The target is a CATRA-Associated Small Protein domain-containing protein from Pseudonocardiaceae.

Target sequence, possibly a single domain: MLEREARNDALDVLDDLLGWELPSDRWPEVSARLTALAAAVRANDSAGVTAATVQLELISPLMGPGMGKEPTVPPTDAVREQQAEIVDSLRDKPDDDHPRTG

Starting nanobody, numbered sequentially along the chain: QVQLVESGGGLVQTGGSLRLSCAASGRTDSIKSMGWFRQAPGKEREFVSSILLPGDITFYANSVKGRFTISRDNAKNTVYLQMNSLKAEDTAVYYCAAGLRIRAGAPPEELYNYWGQGTQVTVSS

The two are predicted to dock like this:
């Protein structure tokens, strides 16, 4: 099971991702990070989920050129599908066997 | 519901060192990033350094790289800015900021949710 904060942090970046606009050649890099996140979710690896969340943030539009000169595009259909599958997986997993930690 | 209190500012000579502290209180378990900004008289506030709390990943403005180090303690409620080799251009009010989301680098000021009241650093020759 995943810690609540790791799940919530991942869901936050996954939601942000739907609004990203990046150069088209950056989306395969995003896809690779989503694959790593999915693997950590399947393994119930809270540290891995947090690490993958950080790696997604490091390639976000805030870290890239942002307002650069290259054309940007929204997520591809493949990336949208990956994102949706991970979100569904996170919603179906219980937090932790101890549902408090506040 | 997060309060930030800076301390450690003061007067120091060129070449000297200071360590700023920012103690967070309140609902600190939601903080995902913390950073330092500074504002010199007549200038706009500028990014100095930030730390992404998961993984302790740090970011620095070019003007302070190699001289300033951001860190935090194991309790995760306090961050520090160690300022070495201080120059007159480092004179400013330094502000601590905290954000509730994992956001790397120097996000726009609007994306930081909480701000301290600032501490004065004055570097004199």
């Amino acid at each position: 099971m995943l810690e609540r904060e790791a799940r919530n942090d991942a869901l936050d970046v996954l939601d942000d991702l739907l609004g990203w606009e990046l150069p088209s050649d950056r989306w395969p890099e995003v896809s690779a990070r989503l694959t790593a996140l999915a693997a950590a979710v399947r393994a119930n690896d809270s540290a891995g989920v947090t690490a993958a969340t950080v790696q997604l943030e490091l390639i976000s539009p805030l870290m890239g050129p942002g307002m650069g000169k290259e054309p940007t595009v929204p997520p591809t259909d493949a990336v949208r599908e990956q994102q949706a599958e991970i979100v569904d997986s996170l919603r179906d997993k219980p937090d932790d066997d101890h549902p408090r930690t506040g | 519901q997060v309060q930030l209190v800076e301390s450690g500012g003061g007067l120091v000579q060129t070449g000297g060192s200071l360590r700023l502290s920012c103690a967070a209180s309140g609902r600190t378990d939601s903080i995902k990033s913390m950073g330092w900004f500074r504002q010199a008289p007549g200038k706009e506030r500028e990014f100095v350094s930030s730390i992404l709390l998961p993984g302790d990943i740090t970011f620095y403005a070019n003007s302070v790289k190699g001289r300033f180090t951001i860190s935090r303690d194991n309790a995760k409620n306090t961050v520090y800015l160690q300022m070495n080799s201080l120059k007159a251009e480092d004179t400013a009010v330094y502000y601590c900021a905290a954000g509730l989301r994992i956001r790397a680098g120097a996000p726009p000021e609007e994306l930081y949710n909480y701000w301290g009241q600032g501490t004065q650093v004055t570097v004199s020759s």

All structures and binding outcomes here are computational predictions, and none has been measured.

Problem: The starting nanobody is the current lead. Would mutating its isoleucine 31 to threonine, leucine 100 to aspartate and glycine 105 to arginine make it better? Ile31 (CDR1) and Leu100 (CDR3) have no stable target contact, while Gly105 (CDR3) grazes the target's Met63.

Solution: Probably not; predicted binding is far worse, so the mutations are dropped. No reliable bound arrangement emerges. Arginine may crowd the space beside Met63, or the other mutations may unsettle the loops.

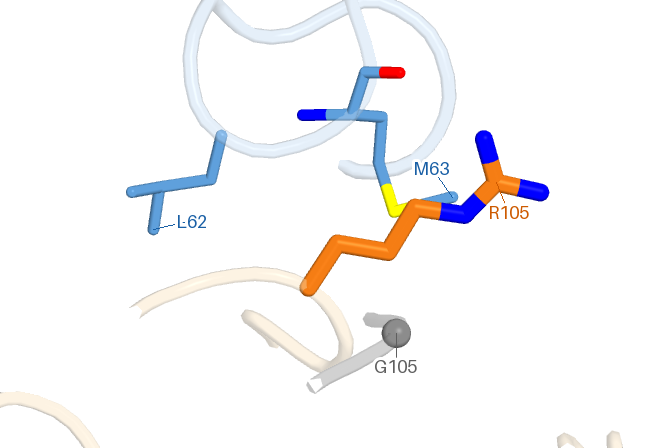
Glycine 105 to arginine, overlaid on the earlier pose near Leu62 and Met63, with the old residue gray, the new one orange and target residues blue. Dashes in these pictures mark polar contacts in a single prediction; the discussion ignores those that don't recur across predictions.

Problem: How does binding shift, if at all, with arginine 101 to glycine and proline 108 to asparagine, both in CDR3? Arg101 rests against the target's Asp12 and forms a salt bridge with Asp16. Pro108 makes no lasting contact.

Solution: Predicted binding shifts sharply downward, and the complex cannot be modelled with confidence. Glycine removes a positive charge facing an acidic patch, and both mutations could loosen the loop.

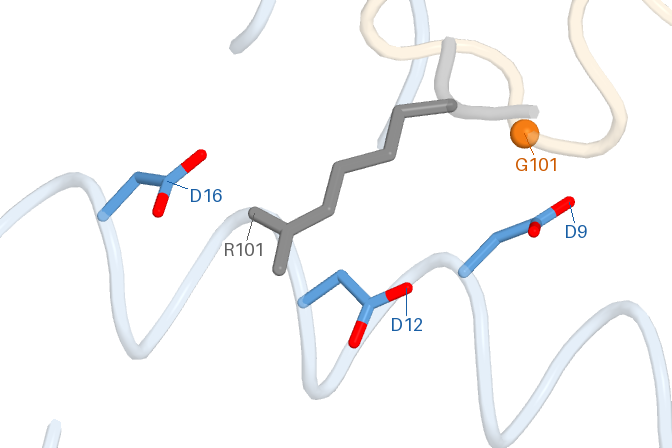
Arginine 101 to glycine, beside the target's Asp9, Asp12 and Asp16.

Problem: What is the net effect of leucine 52 to isoleucine, isoleucine 102 to valine and glycine 105 to serine? Leu52 (CDR2) brushes the target's Val54 and Gly105 its Met63, while Ile102 (CDR3) sits against Asp9, Thr53, Val54 and Glu57.

Solution: A large net loss is predicted, with no dependable pose. The mutations look mild, but valine is one carbon shorter and may leave a closely fitted site underfilled. The other two could also contribute.

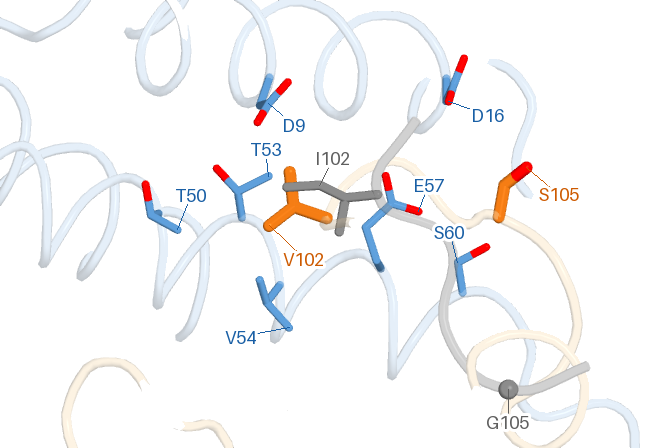
Isoleucine 102 to valine and glycine 105 to serine, with the target's Asp9, Thr53, Val54 and Glu57.

Problem: Would phenylalanine 59 to tryptophan and glycine 105 to leucine improve the nanobody? Phe59 (CDR2) leans on the target's Leu58, and Gly105 only skims Met63.

Solution: Probably not; it looks far worse in the prediction, and its placement is uncertain. Both mutations add bulk, perhaps more than fits. Every replacement of Gly105 so far accompanies a loss, suggesting that the loop needs glycine's small size or backbone freedom.

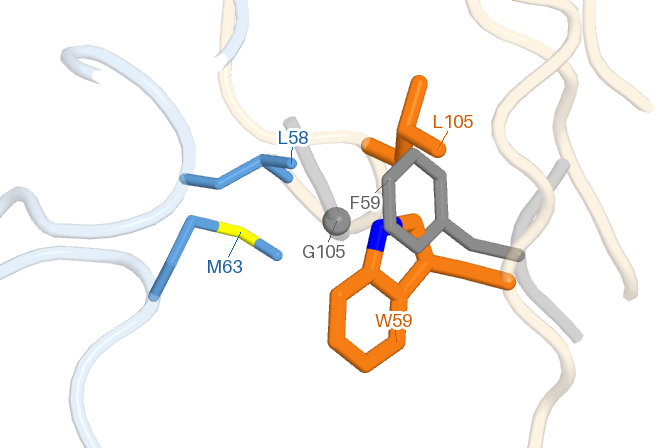
Phenylalanine 59 to tryptophan and glycine 105 to leucine, near the target's Leu58 and Met63.

Problem: How does binding respond to leucine 52 to isoleucine, proline 54 to alanine and phenylalanine 59 to proline, all in CDR2? Leu52 lightly touches the target's Val54, Pro54 meets Thr50, and Phe59 meets Leu58.

Solution: Modelled binding falls steeply, leaving no trustworthy pose. Proline at 59 removes an aromatic ring and may distort the strand, while alanine at 54 offers little packing surface.

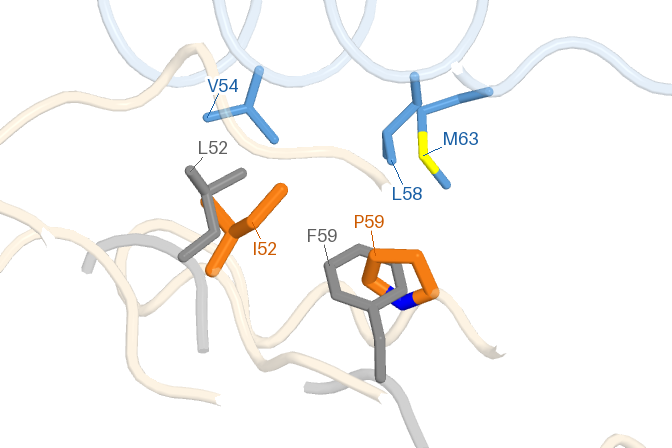
Phenylalanine 59 to proline and leucine 52 to isoleucine, with the target's Val54, Leu58 and Met63.

Problem: What is the net effect of aspartate 29 to asparagine, proline 54 to leucine and isoleucine 57 to tyrosine? Asp29 (CDR1) lies near the target's like-charged Glu5, Pro54 contacts Thr50, and Ile57 (CDR2) just reaches Val54 and Leu58.

Solution: A net gain in binding is predicted, and this design becomes the current lead. The new Leu54 packs against the target's Val54. Tyr57 covers Val54 and Leu58 and hydrogen-bonds to Gln55. Asn29 has no steady contact, and the nanobody's Lys32 stops packing against Asp9. Fuller coverage of a hydrophobic helix face and relief of charge repulsion may both help, though their shares cannot be separated.

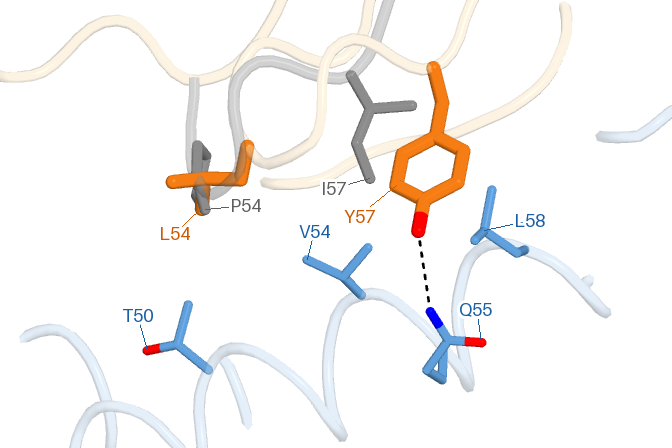
Isoleucine 57 to tyrosine and proline 54 to leucine, with the target's Thr50, Val54, Gln55 and Leu58.

Problem: Would leucine 53 to phenylalanine, tyrosine 57 to isoleucine and leucine 111 to tyrosine improve on the current lead? Tyr57 touches the target's Val54, Gln55 and Leu58. Neither Leu53 (CDR2) nor Leu111 (CDR3) has a stable contact.

Solution: Probably not; expected binding is far weaker. Ile57 retains only the Leu58 contact, and neither new ring engages the target. The nanobody's Ala104 regains a backbone hydrogen bond to Glu57, apparently too little to offset the lost packing and the lost bond to Gln55.

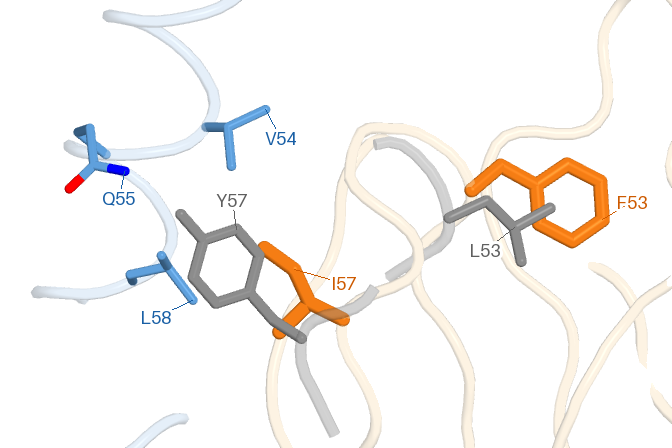
Tyrosine 57 to isoleucine and leucine 53 to phenylalanine, near the target's Val54, Gln55 and Leu58.

Problem: Which way, if any, does binding move with arginine 101 to valine and alanine 104 to valine? Arg101 now forms salt bridges with the target's Asp12 and Asp16, and Ala104 (CDR3) nestles against Glu57 and Leu58.

Solution: It moves far downward in the prediction, with no convincing complex. Valine cannot pair with aspartates, and its branched side chain may be too wide at 104.

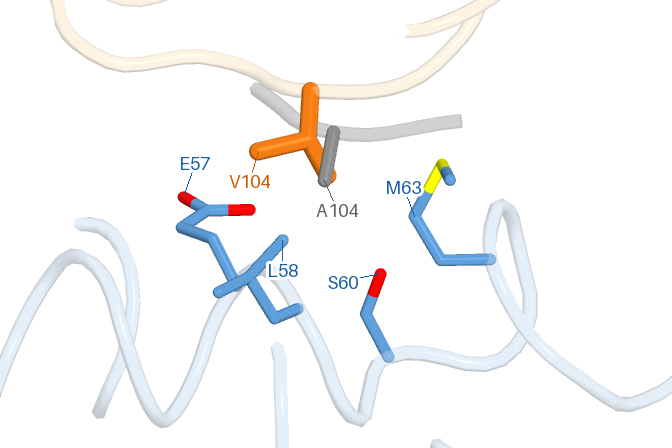
Alanine 104 to valine, beside the target's Glu57, Leu58, Ser60 and Met63.

Problem: What is the net result of asparagine 29 to aspartate, tyrosine 57 to isoleucine and proline 107 to valine? Asn29 and Pro107 (CDR3) lack steady contacts, while Tyr57 lies on the target's Val54 and Leu58 and bonds to Gln55.

Solution: A large loss is computed. Asp29 makes no stable contact, Val107 grazes the target's Leu62, and Ile57 hardly reaches Val54 and Leu58. The nanobody's Leu54 also loses its packing on the target's Val54. Both returns to Ile57 accompany losses, suggesting that tyrosine's reach matters, although neither tests it alone.

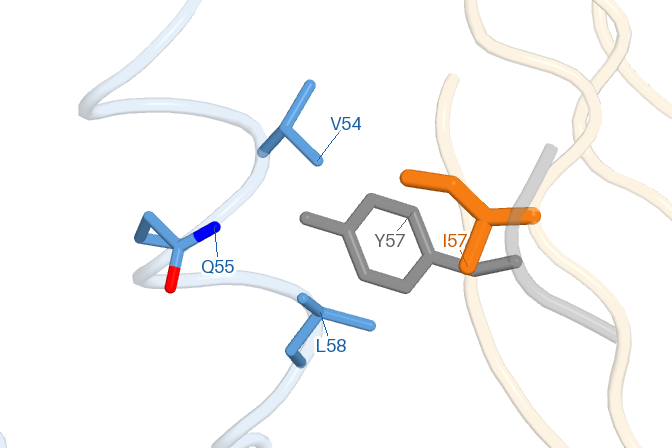
Tyrosine 57 to isoleucine, with the target's Val54, Gln55 and Leu58.

Problem: Would arginine 101 to tryptophan and isoleucine 102 to serine make a better binder? Arg101 pairs with the target's Asp12 and Asp16, and Ile102 fits against Asp9, Val54 and Glu57.

Solution: Probably not; the prediction is far worse and gives no reliable pose. Tryptophan supplies bulk without charge, and small, polar serine probably cannot replace isoleucine's packing.

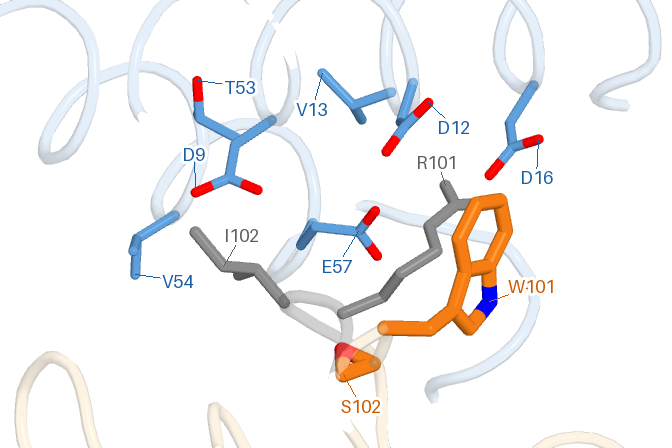
Arginine 101 to tryptophan and isoleucine 102 to serine, overlaid on the earlier pose near the target's Asp12, Asp16, Val54 and Glu57.

Problem: How does binding shift with isoleucine 102 to valine, alanine 104 to leucine and proline 108 to isoleucine? Ile102 contacts the target's Asp9, Val54 and Glu57, Ala104 contacts Glu57 and Leu58, and Pro108 brushes Leu62.

Solution: Predicted binding drops sharply, and the nanobody's placement is unresolved. All three replacements are hydrophobic, so shape may be the issue: too little at 102, too much at 104, or a looser loop without proline.

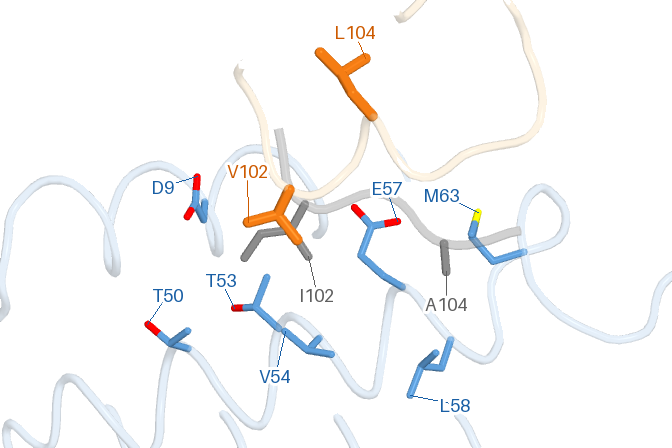
Isoleucine 102 to valine and alanine 104 to leucine, among the target's Asp9, Val54, Glu57 and Leu58.

Problem: What is the net effect of phenylalanine 59 to leucine and arginine 101 to glutamine? Phe59 now rests on the target's Leu58 and Met63, and Arg101 bridges Asp12 and Asp16.

Solution: The modelled effect is a large loss, with no credible pose. Glutamine can hydrogen-bond but cannot form salt bridges, so polarity alone may not suffice at 101. Leucine also gives up the flat ring at 59.

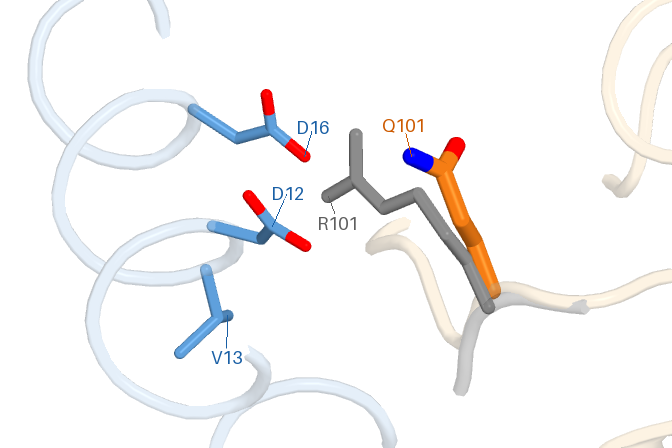
Arginine 101 to glutamine, overlaid on the earlier pose beside the target's Asp12, Val13 and Asp16.

Problem: Would tyrosine 57 to lysine, arginine 103 to leucine and proline 108 to lysine help? Tyr57 contacts the target's Val54, Gln55 and Leu58, Arg103 (CDR3) forms a salt bridge with Asp16, and Pro108 skims Leu62.

Solution: Probably not; computed binding is far poorer, and no pose is well supported. The target is acidic, but these lysines land near hydrophobic residues while a charge facing Asp16 disappears. Placement probably matters more than total charge.

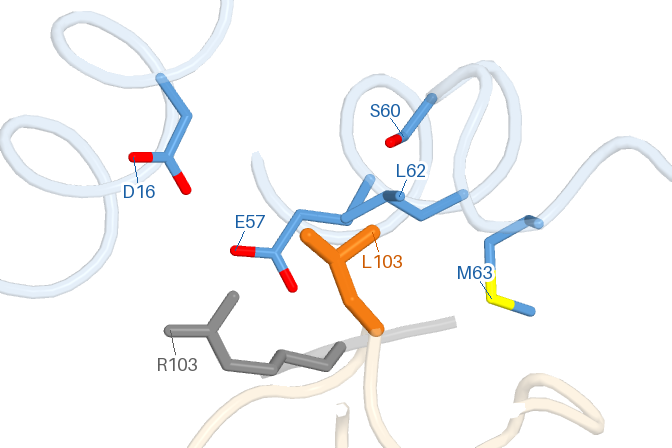
Arginine 103 to leucine, near the target's Asp16, Glu57 and Ser60.

Problem: How does binding change, if at all, with leucine 54 to isoleucine and phenylalanine 59 to tyrosine? The nanobody's Leu54 touches the target's Val54, and Phe59 touches Leu58 and Met63.

Solution: Predicted binding shifts upward, and this design becomes the current lead. Ile54 reaches the target's Thr50 as well as Val54. Tyr59 stays on Met63, but it and the nanobody's Ala104 no longer pack against Leu58. Isoleucine's branching may suit the helix surface better, though the contacts do not fully explain the gain or show which mutation provides it.

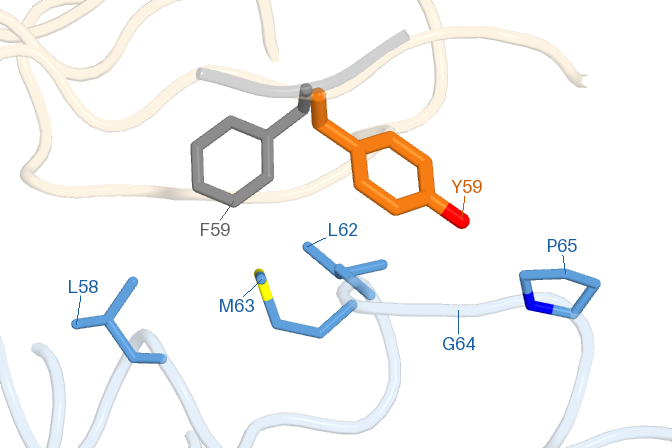
Phenylalanine 59 to tyrosine, with the target's Leu58, Met63, Gly64 and Pro65.

Problem: What is the net effect of isoleucine 102 to histidine, alanine 106 to glycine and proline 107 to isoleucine, all in CDR3? Ile102 sits against the target's Asp9, Val54 and Glu57. Ala106 now makes a backbone-to-backbone hydrogen bond with Leu62, against which Pro107 packs.

Solution: A large net loss is expected, without a dependable complex. Histidine's polar ring may fit poorly in isoleucine's place. Glycine could keep the backbone bond, but gaining it and losing proline may leave the loop too flexible.

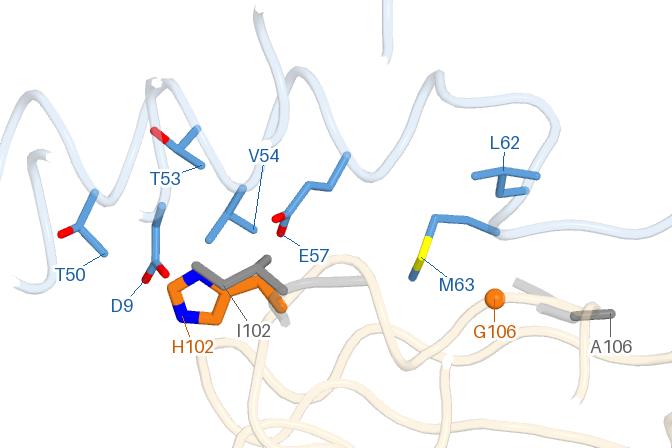
Isoleucine 102 to histidine and alanine 106 to glycine, near the target's Asp9, Val54, Glu57 and Leu62.

Problem: Would tyrosine 57 to aspartate and tyrosine 59 to leucine make the nanobody better? Tyr57 covers the target's Val54 and Leu58, and Tyr59 lies against Met63.

Solution: Probably not; it is predicted to be far worse, with no settled pose. Both rings are gone, and aspartate brings negative charge to a hydrophobic patch on an already acidic target, a likely mismatch.

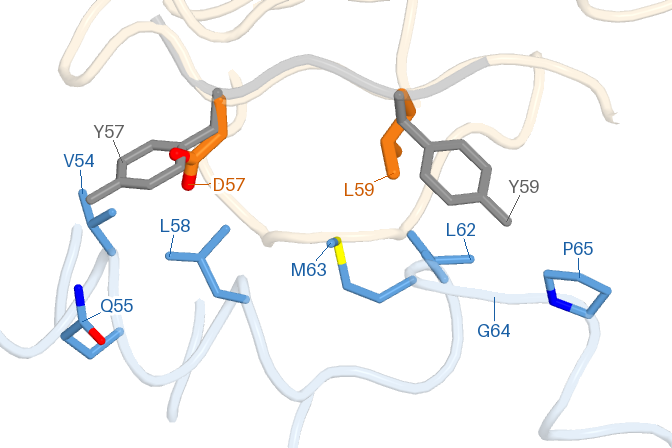
Tyrosine 57 to aspartate and tyrosine 59 to leucine, overlaid on the earlier pose near the target's Val54, Leu58 and Met63.

Problem: How does binding shift with isoleucine 54 to glutamine, tyrosine 57 to threonine and isoleucine 102 to valine? All three original residues touch the target's Val54. Ile54 also meets Thr50, Tyr57 meets Leu58, and Ile102 meets Asp9 and Glu57.

Solution: It shifts steeply downward in the model, and the bound arrangement is uncertain. Smaller or more polar side chains probably weaken the hydrophobic cluster around the target's Val54 from three sides.

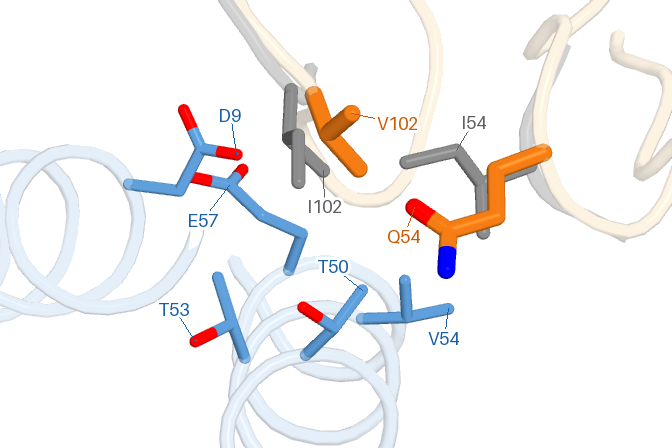
Isoleucine 102 to valine and isoleucine 54 to glutamine, overlaid on the earlier pose with the target's Thr50, Thr53, Val54 and Glu57.

Problem: What is the net effect of arginine 101 to asparagine and arginine 103 to tyrosine? Both arginines form salt bridges with the target's Asp16. Arg101 also pairs with Asp12, packs against it and hydrogen-bonds to its backbone.

Solution: A large loss is predicted, with no reliable pose. Neither replacement is charged, so the target's aspartates probably lose their partners.

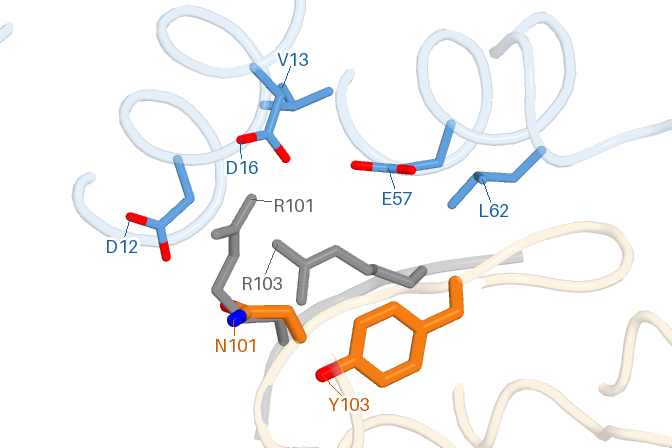
Arginine 101 to asparagine and arginine 103 to tyrosine, overlaid on the earlier pose near the target's Asp12, Asp16 and Glu57.

The best design overall carries aspartate 29 to asparagine, proline 54 to isoleucine, isoleucine 57 to tyrosine and phenylalanine 59 to tyrosine. It is predicted to bind far better than the starting nanobody, with moderate confidence in the modelled interface.

Final sequence: QVQLVESGGGLVQTGGSLRLSCAASGRTNSIKSMGWFRQAPGKEREFVSSILLIGDYTYYANSVKGRFTISRDNAKNTVYLQMNSLKAEDTAVYYCAAGLRIRAGAPPEELYNYWGQGTQVTVSS

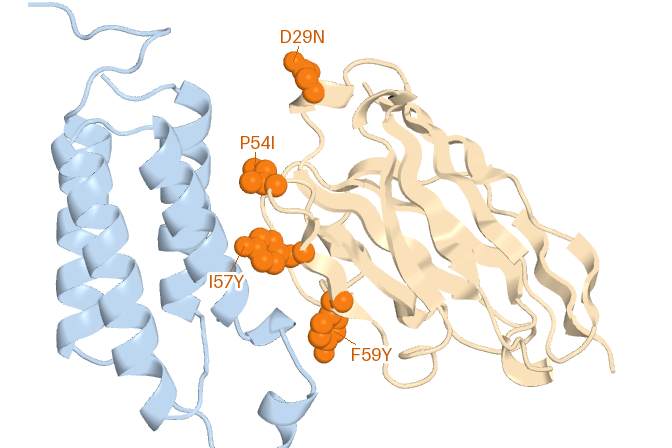
The whole final complex, with the target pale blue, the nanobody pale orange and the side chains that differ from the start as orange spheres.

For this target, the predictions favor positive charge facing the acidic helix: the nanobody's Lys32 against Glu5 and Asp9, Arg101 against Asp12 and Asp16, and Arg103 against Asp16. Neutral asparagine at 29 accompanies a gain and avoids a like charge near Glu5.

On the target's other contacted helix, they favor well-fitted hydrophobic side chains. The nanobody's Leu52, Ile54, Tyr57 and Ile102 surround the target's Val54, with Ile54 extending to Thr50, Tyr57 to Leu58, and Ile102 to Asp9 and Glu57. Further along, a phenylalanine-sized ring at 59, tyrosine in the best design, meets Met63, while the nanobody's Ala106 backbone and Pro107 hold the target's Leu62.

The predictions disfavor neutralizing either arginine, replacing Ile102 even with valine, enlarging Ala104 or Gly105, removing the CDR3 prolines, and giving up the rings at 57 and 59. Because every design combines mutations, these preferences are inferred from recurring patterns rather than established one position at a time.